# Designing a minibinder for LolA

The target is the bacterial outer membrane lipoprotein carrier protein LolA.

Target sequence: MRTRVWSWLVAGALLLISLPSPAQDVQAILNRVAETYRNAKSYQAQATLTQTRQGGGQQQRRSSTISTKYKAPNKVVTIVQGSDTMQVYSDGKTMYIYSPKDKQYMKMPAPATLTQMAGVSGVGSGDPSQIGTQLQAIFGNGKKLPDRNVGGTPVFVLQSTQSQQSQDGKSSLQLVATAFIDKANYLLRQLTIQATRSQGTQKVVETITLTFASQQVNPNLPDSVFAFKPPAGAKEIAPPQPARAPSAPR

Starting binder sequence: DFKKFVEKIFDGFEAFGEEVKKNGKPSPKAIIEFFKILYALVKFSSEDDDFDYEKEEKELDEFLKKFE

Backbone model:
């Protein structure tokens, strides 16, 4: 009788010591990331988007900033800024897309939720609830790498690698995506996608990196933040044709 | 061109959303479509009078068609 009880306690203890596989660790992290962003009723972020290209005797670097403010379900202000700027505003009823350089804007009804732009993920809309879905689509079958520090912040590191050959076998594409997730709060800290393109002896490496300078979940955002009034001299232009316009989800 | 850029972003997000709906697992197509969205964003906001940016985008698009 006592020997049977001890045998079960030892078996139970061994199960508790078993660590999950790298794929299970990836899903646990992605689920916590998705839950964290899904709980945001408002959201604010500042990020830098950087592109580098190396190969063929060339080396290039470009960068821009993205700022976003969001209030559920469909209020957004997103500003993509570099040498040119694009601004997106939704006050919950009307969405505007504005070019300060061209002094042109598009005007369209705001969708009832930004997630109703299905087929159009939340990155362009600024809806943080889509970040978990995007990471799951990229990293769901990926690997967990050893933990690191990014800018003094401890992070989980997830990586997905994909390789393809062209139909004629003369070209190849390798994609290495890496996500850096803050261990304390499960917010995405940095995302890198490296594309290596090869044809014969020619190789080009392009890297795009999204780095969050700041993120705040559930900040207090007054509705006036989301208001847009076309500046004097700005011209209204038609939005993209119906096949390209934001439409009802499927 | 501002209108063309907006159309490209909408098309990119639509294409990425289609890939996400397919079984929900990562694929080369999903990663490629997301990369193309980010590429378009950085190109537009970093574009100057240098003609090379438009050439580079065309070369990338032509290369990626080989894997469709």
């Amino acid at each position: 009788m006592r020997t049977r009880v001890w045998s079960w306690l030892v078996a139970g203890a061994l199960l508790l010591i078993s660590l999950p596989s790298p794929a299970q660790d990836v899903q646990a992290i992605l689920n916590r990331v998705a839950e964290t962003y899904r709980n945001a009723k408002s959201y604010q972020a500042q990020a830098t988007l950087t592109q580098t290209r190396q190969g063929g005797g060339q080396q290039q670097r470009r960068s821009s900033t993205i700022s976003t403010k969001y209030k559920a379900p469909n209020k957004v202000v997103t500003i993509v800024q570099g040498s040119d700027t694009m601004q997106v505003y939704s006050d919950g009823k009307t969405m505007y897309i504005y070019s300060p350089k061209d002094k042109q804007y598009m005007k369209m009804p705001a969708p009832a939720t930004l997630t109703q732009m299905a087929g159009v993920s939340g990155v362009g809309s600024g809806d943080p609830s889509q970040i978990g879905t995007q990471l799951q689509a990229i990293f769901g079958n990926g690997k967990k790498l050893p933990d690191r520090n990014v800018g003094g912040t401890p992070v989980f590191v997830l990586q997905s690698t994909q390789s393809q050959q062209s139909q004629d076998g003369k070209s190849s594409l390798q994609l290495v995506a890496t996500a850096f997730i803050d261990k304390a709060n499960y917010l995405l800290r940095q995302l890198t996608i490296q594309a290596t393109r090869s044809q014969g002896t020619q190789k080009v490496v392009e890297t795009i990196t999204l780095t969050f300078a700041s993120q705040q979940v559930n900040p207090n955002l007054p509705d006036s933040v989301f208001a847009f009034k076309p500046p004097a001299g700005a011209k209204e232009i038609a939005p993209p044709q119906p096949a390209r316009a934001p439409s009802a989800p499927r | 061109d501002f209108k063309k850029f907006v159309e490209k972003i909408f098309d990119g997000f639509e294409a990425f959303g289609e890939e996400v709906k397919k079984n929900g697992k990562p694929s080369p197509k999903a990663i490629i479509e997301f990369f193309k969205i980010l590429y378009a964003l950085v190109k537009f906001s970093s574009e100057d009078d240098d003609f090379d940016y438009e050439k580079e985008e065309k070369e990338l698009d032509e290369f990626l068609k080989k894997f469709e």

Every structure here, and every gain, loss or tie in binding, comes from computation rather than measurement.

## F2L/F10I/F13L/E59F

Problem: What is the predicted binding outcome of F2L/F10I/F13L/E59F?

Solution: A reduction, so the starting design remains the current lead. In binder helix 1, L2 keeps much of phenylalanine's site, but I10 loses LolA's I97 and L13 loses its G124. In helix 3, F59 gives up a salt bridge to LolA's R53. Smaller side chains and the missing charge could both contribute.

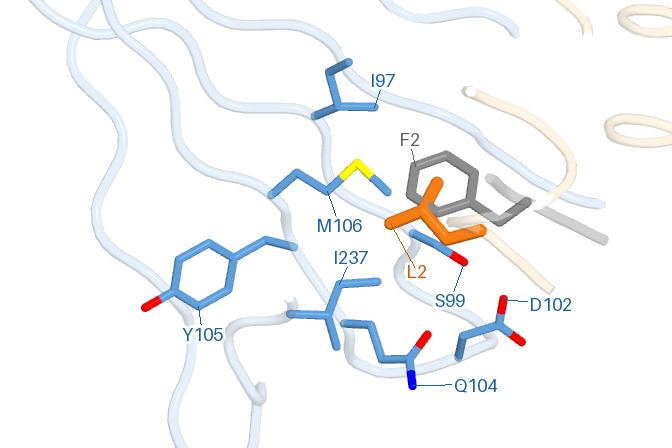
F2L near LolA's I97, S99 and M106, with the old side chain gray, the new one orange and target residues blue. Only one of the repeated predictions is pictured each time, with dashes for its possible hydrogen bonds; the description keeps to bonds found in a majority of the models.

## K3E/F16Q/F34Y/Y39F

Problem: Would K3E/F16Q/F34Y/Y39F be expected to raise or lower binding relative to the current lead?

Solution: Neither, most likely, and the lead stays. In binder helix 2, Y34 keeps its hydrophobic neighbors and hydrogen-bonds to LolA's backbone at G122–G124, while F39 still meets LolA's I208. In helix 1, E3 adds the target's I237, but Q16 slips away from its Q134. Gains and losses may cancel.

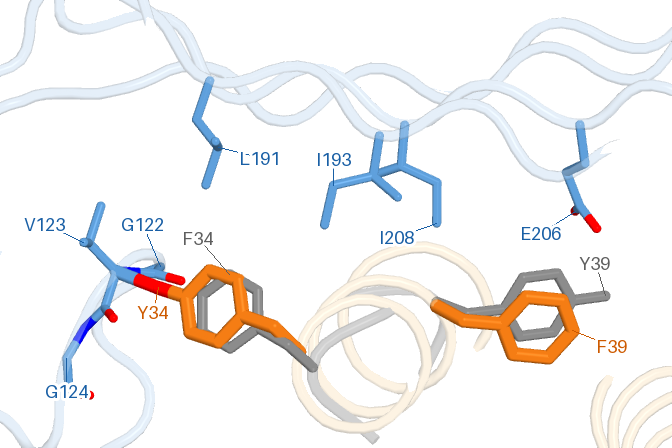
F34Y/Y39F with LolA's G122–G124, I193 and I208.

## F16Y/E18L/L41Y/F67R

Problem: Is the F16Y/E18L/L41Y/F67R variant predicted to bind more strongly?

Solution: No, it appears weaker and is dropped. Near the end of binder helix 3, F67 lies across LolA's Q164–S166 and S171–L173, whereas arginine only grazes that patch. Losing the ring is a plausible cause, since binder Y16 keeps its contact, L18 stays off the interface and Y41 settles against the target's V80.

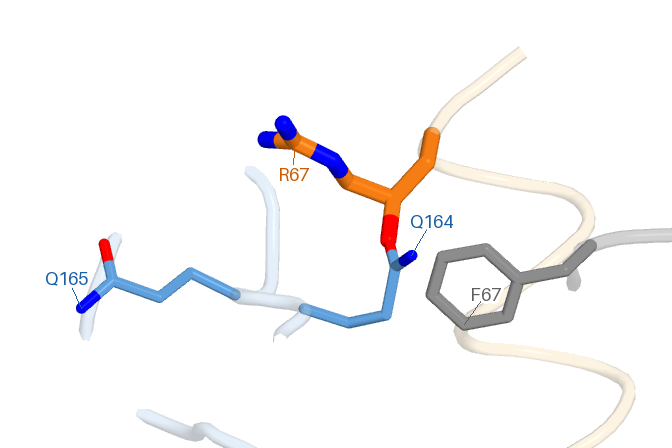
F67R near LolA's Q164 and Q165, with the old binder overlaid on the new pose.

## Y53D/F63Y

Problem: Does Y53D/F63Y weaken the modelled interaction?

Solution: No, it is essentially unaffected, and the lead stands. In binder helix 3, D53 replaces ring contact with a salt bridge to LolA's R62. Y63 hydrogen-bonds to the target's backbone at S172 and S198 but loses its L173. New polar bonds may merely repay the cost of displacing water.

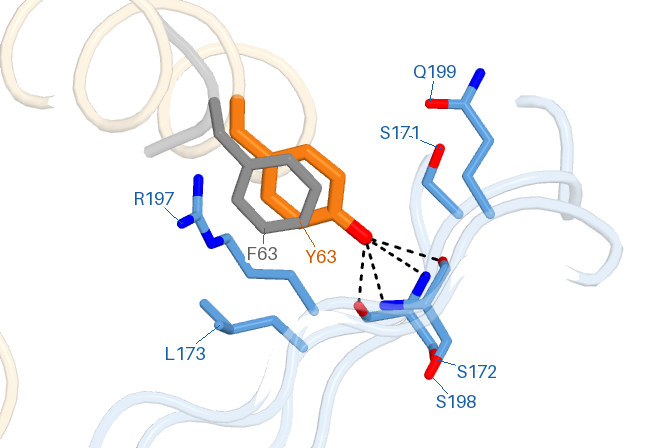
F63Y among LolA's S171–L173 and R197–Q199.

## F13Y/I31V/Y39F/E59R

Problem: If built, would F13Y/I31V/Y39F/E59R be expected to outbind the current lead?

Solution: Probably not; it would fall short, so it is set aside. Binder Y13 moves from LolA's V120 and G124 to its M117 and A118. In helix 2, the shorter V31 loses the target's I138, and F39 leaves its I208. Binder R59 cannot form glutamate's salt bridge with LolA's R53, a loss shared with the earlier E59F variant.

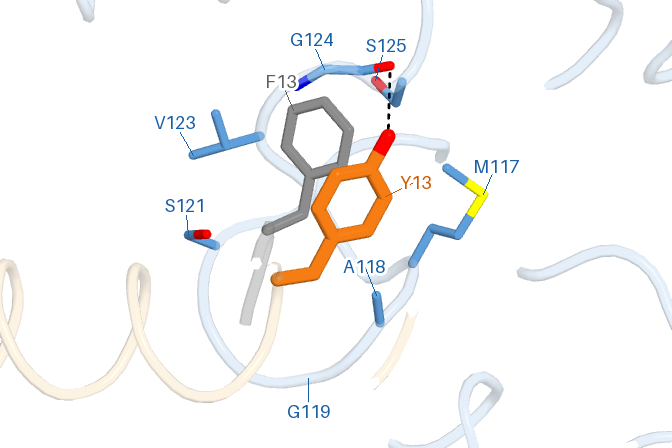
F13Y beside LolA's M117–G119 and G124.

## F13M/Y53P

Problem: Following F13M/Y53P, how does predicted binding compare with the current lead's?

Solution: It is comparable, and the lead is unchanged. Binder M13 touches LolA's G119 instead of V120 and G124, and P53 gives up the target's R62. Neither original ring seems essential.

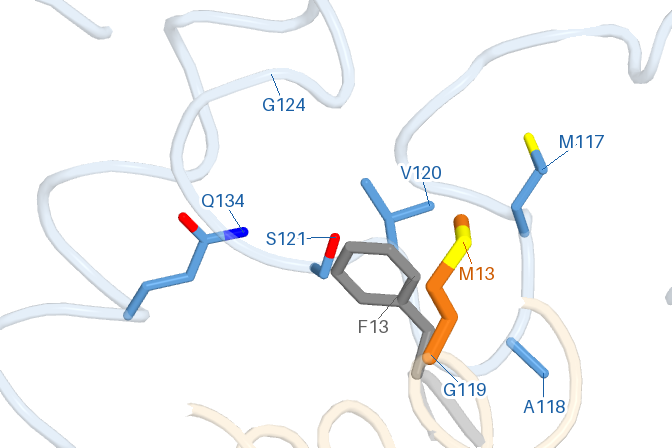
F13M near LolA's G119, V120 and G124.

## K3Y/E7K/D11S/Y39N

Problem: What binding outcome is computed for K3Y/E7K/D11S/Y39N?

Solution: An improvement, making this variant the current lead. In binder helix 1, Y3 keeps LolA's M106 and adds its P240, a ring well suited to an aromatic partner. K7 still touches that proline, and S11 stays off the interface. In helix 2, N39 retains the target's I208. Broader nonpolar contact may help, but no mutation can be credited alone.

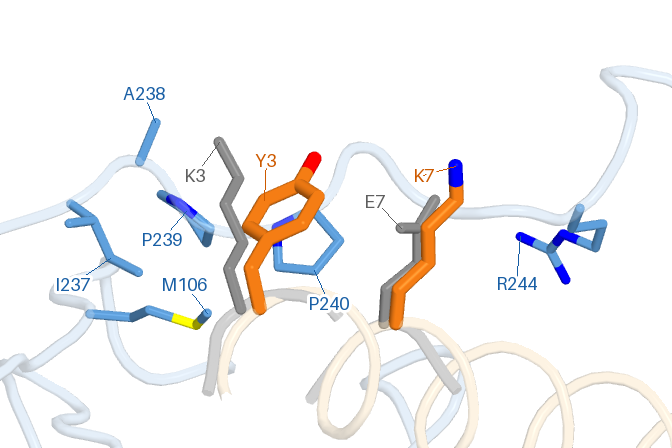
K3Y/E7K beside LolA's M106 and P240.

## F2M/L38F

Problem: Against the current lead, should F2M/L38F raise or lower predicted binding?

Solution: Lower it sharply, so both mutations are discarded. Binder M2 keeps most of its neighbors but loses LolA's I237. In helix 2, F38 meets the target's L49 and I208 just as leucine does, while binder F10 loses LolA's I97 and P240. A missing ring or added bulk may disturb the fit, though the contacts hardly explain so large a drop.

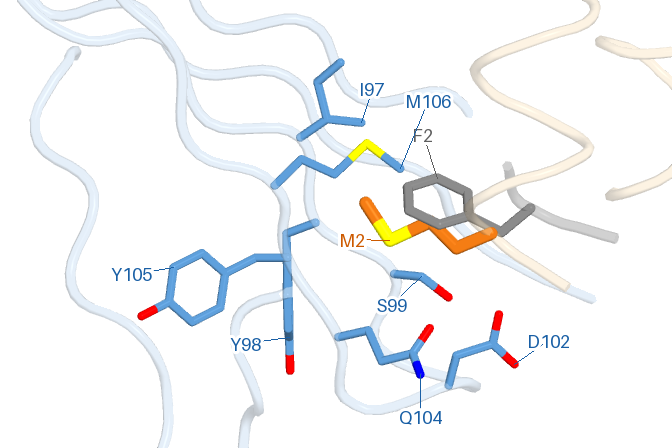
F2M near LolA's I97–S99 and Q104–M106.

## F2R/K21N/I32V/V42L

Problem: Is the F2R/K21N/I32V/V42L variant predicted to bind LolA more tightly?

Solution: No, it appears far weaker, and the lead holds. Binder R2 forms salt bridges with LolA's D84 and D102 but abandons its I97, M106 and I237. In helix 2, V32 loosens its hold on the target's L175 and L42 adds its I208; binder N21 makes no lasting contact. Charge pairing seems a poor substitute for the lost hydrophobic packing.

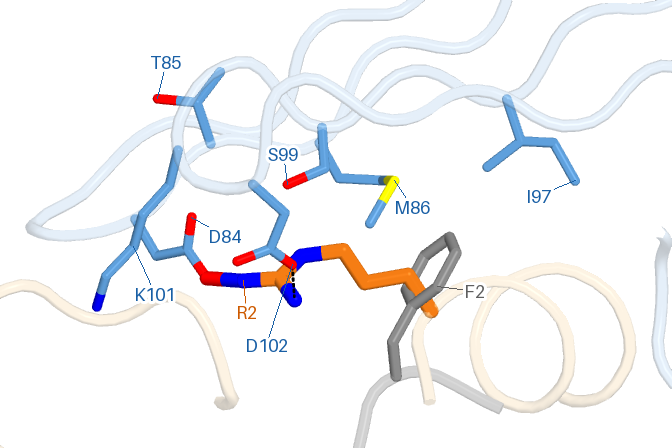
F2R with LolA's D84, S99 and D102.

## K7I/P26Y/S27L/L38R

Problem: Does K7I/P26Y/S27L/L38R weaken the predicted interaction?

Solution: Yes, and the variant is dropped. Binder R38 leaves LolA's nonpolar L49 and I208, pairing with its E206 but nearing its positive R53. Binder I7 and loop residue Y26 lose their contacts, while L27 trades a backbone hydrogen bond to LolA's A137 for packing around its L173 and L175. The whole pose shifts, obscuring any single cause.

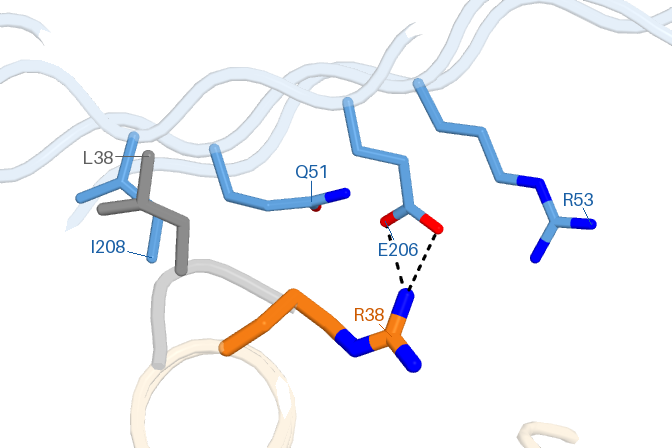
L38R near LolA's R53, E206 and I208, with the old binder overlaid on the new pose.

## F5E/E14D/K25F/E56D

Problem: Were F5E/E14D/K25F/E56D built, would it be expected to beat the current lead at binding?

Solution: Probably not; it would fall far short and is not kept. In binder helix 1, E5 loses phenylalanine's contact with LolA's M86, and D14 remains marginal. In helix 3, the shorter D56 pairs with the target's R53 but no longer its R62. Loop residue F25 gains LolA's I138 and L175 as the pose shifts, apparently without compensating.

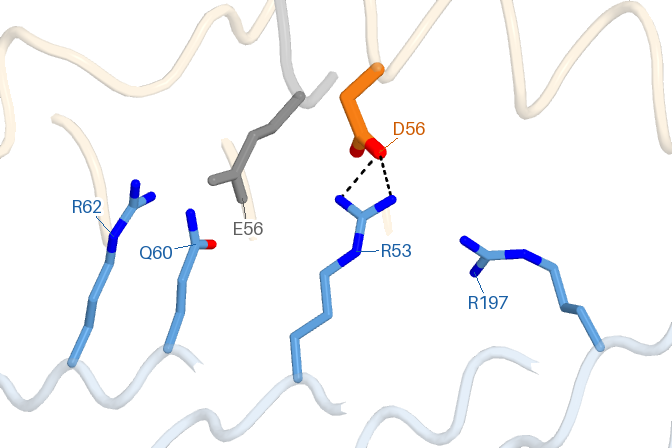
E56D near LolA's R53 and R62.

## K7M/E14Q/K43N/S46L

Problem: After K7M/E14Q/K43N/S46L, how does modelled binding compare with the current lead's?

Solution: It is worse, so the lead remains. Binder M7 loses LolA's P240, and Q14 stays peripheral. In helix 2, N43 sheds possible repulsion from the target's arginines but also a salt bridge to its E206. L46 moves from LolA's R62 toward its D84 and K101, charged surroundings that may suit leucine poorly.

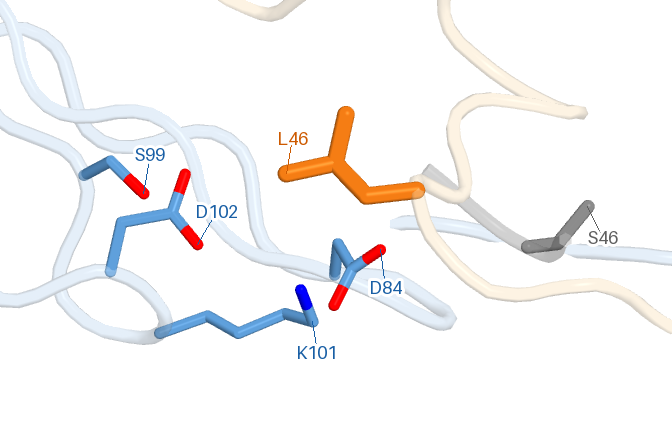
S46L near LolA's D84 and K101, with the old binder overlaid on the new pose.

## P28A/F34M/V42I/L64I

Problem: What is the expected binding outcome of P28A/F34M/V42I/L64I?

Solution: No meaningful shift, and no change of lead. In binder helix 2, A28 keeps LolA's Q162, M34 keeps its I138, and I42 adds its T50 to valine's contacts. Position 64 in helix 3 is peripheral either way. These nonpolar swaps seem to preserve the fit.

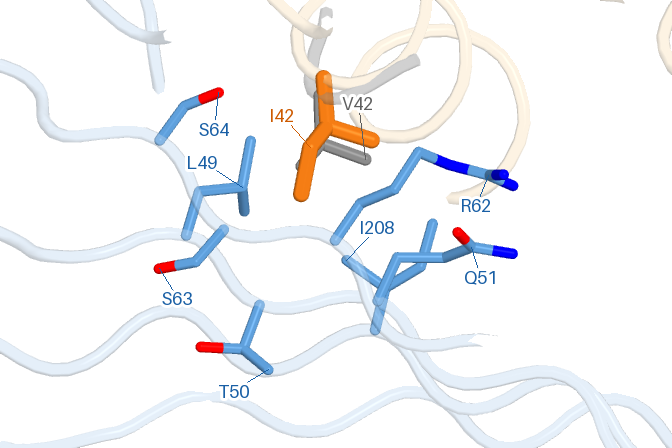
V42I against LolA's L49–Q51 and R62–S64.

## F13Q/I31T

Problem: Would F13Q/I31T be expected to raise or lower binding relative to the current lead?

Solution: Raise it, most likely, and this variant becomes the lead. Binder Q13 exchanges ring contacts around LolA's V120 for a hydrogen bond to its M117 backbone. Binder T31 keeps the target's I138 and L175, adds its I193 and hydrogen-bonds to its Q162. Threonine's methyl and hydroxyl plausibly suit this mixed surface, though the two mutations are not tested separately.

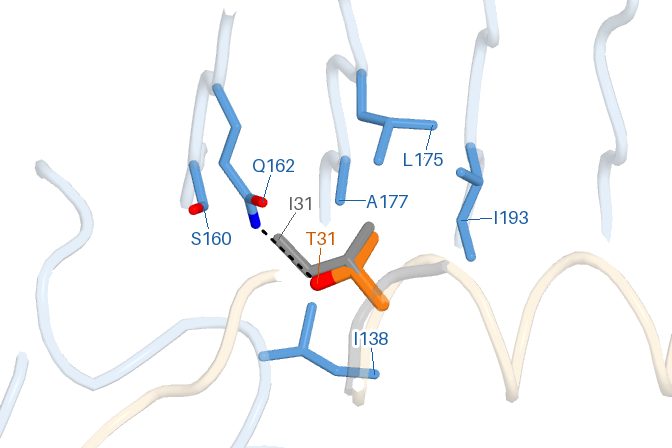
I31T among LolA's I138, Q162, L175 and I193.

## F5W/A30V/F35D/N39Q

Problem: Is the F5W/A30V/F35D/N39Q variant predicted to bind more strongly?

Solution: No, it appears weaker and is set aside. Binder W5, V30 and Q39 keep their predecessors' partners. In helix 2, however, F35 spans LolA's I193, A195, E206 and I208, while D35 reaches only I193. A short acid on this largely hydrophobic surface is the likeliest liability.

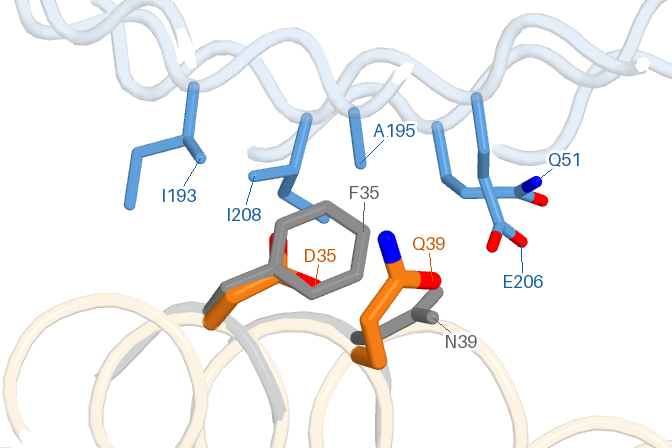
F35D/N39Q near LolA's I193, E206 and I208.

## E14G/S27T

Problem: Does E14G/S27T weaken the computed interaction?

Solution: Yes, severely, so the lead stands. Binder loop residue T27 loses serine's backbone hydrogen bond to LolA's A137, although that bond also vanishes in the neutral P28A/F34M/V42I/L64I variant. G14 replaces a residue with no lasting contact, but glycine can destabilize a helix. That might explain why nearby binder F10 loses LolA's M108 and P240, and Q13 its hydrogen bond.

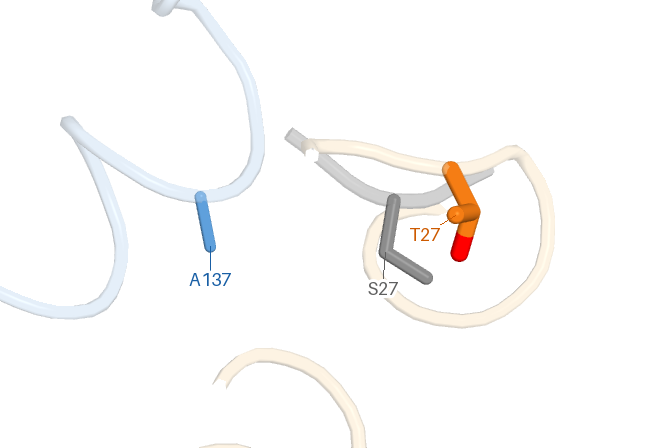
S27T beside LolA's A137.

## F2W/E47L

Problem: Assuming F2W/E47L were built, would it be expected to outbind the current lead?

Solution: Probably not; they would be even, so the lead is kept. Binder W2 preserves contact with LolA's I97, M106 and I237 and hydrogen-bonds to its Q104. Loop residue L47 loses a backbone hydrogen bond to the target's S83. Position 2 seems to accept another aromatic ring.

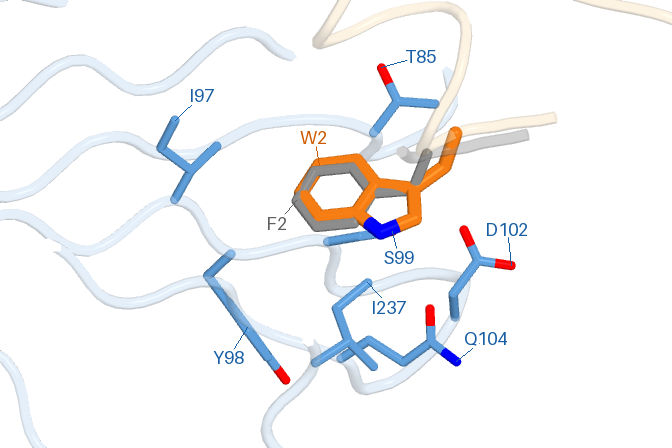
F2W near LolA's I97, Q104 and I237.

## What LolA wants from a binder

The best design carries K3Y/E7K/D11S/F13Q/I31T/Y39N. It is predicted to bind better than the start, with a confidently modelled interface.

Final binder sequence: DFYKFVKKIFSGQEAFGEEVKKNGKPSPKATIEFFKILNALVKFSSEDDDFDYEKEEKELDEFLKKFE

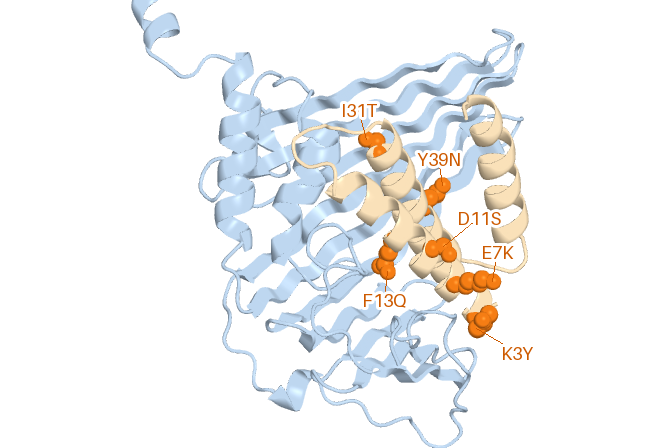
The final complex, with LolA pale blue, the binder pale orange and side chains that differ from the start as orange spheres.

Since mutations always come in groups, these preferences are inferences. In binder helix 1, the predictions favor an aromatic at position 2, with Y3, F5, V6 and F10 covering LolA's M86, I97, M106 and P240. In helix 2, they favor nonpolar residues at 34, 35, 38 and 42, facing the target's I138, I193, I208 and L49. In helix 3, they favor aromatics at 63 and 67 near LolA's S171–L173, and glutamates at 56 and 59 beside its R53 and R62.

The predictions also favor polar residues that keep contact while adding a hydrogen bond, as binder Q13 and T31 do. They disfavor charges replacing the binder's hydrophobic anchors at 2, 5, 35, 38 and 67, even when new salt bridges form, and suggest caution with extra bulk at 38 or glycine within helix 1.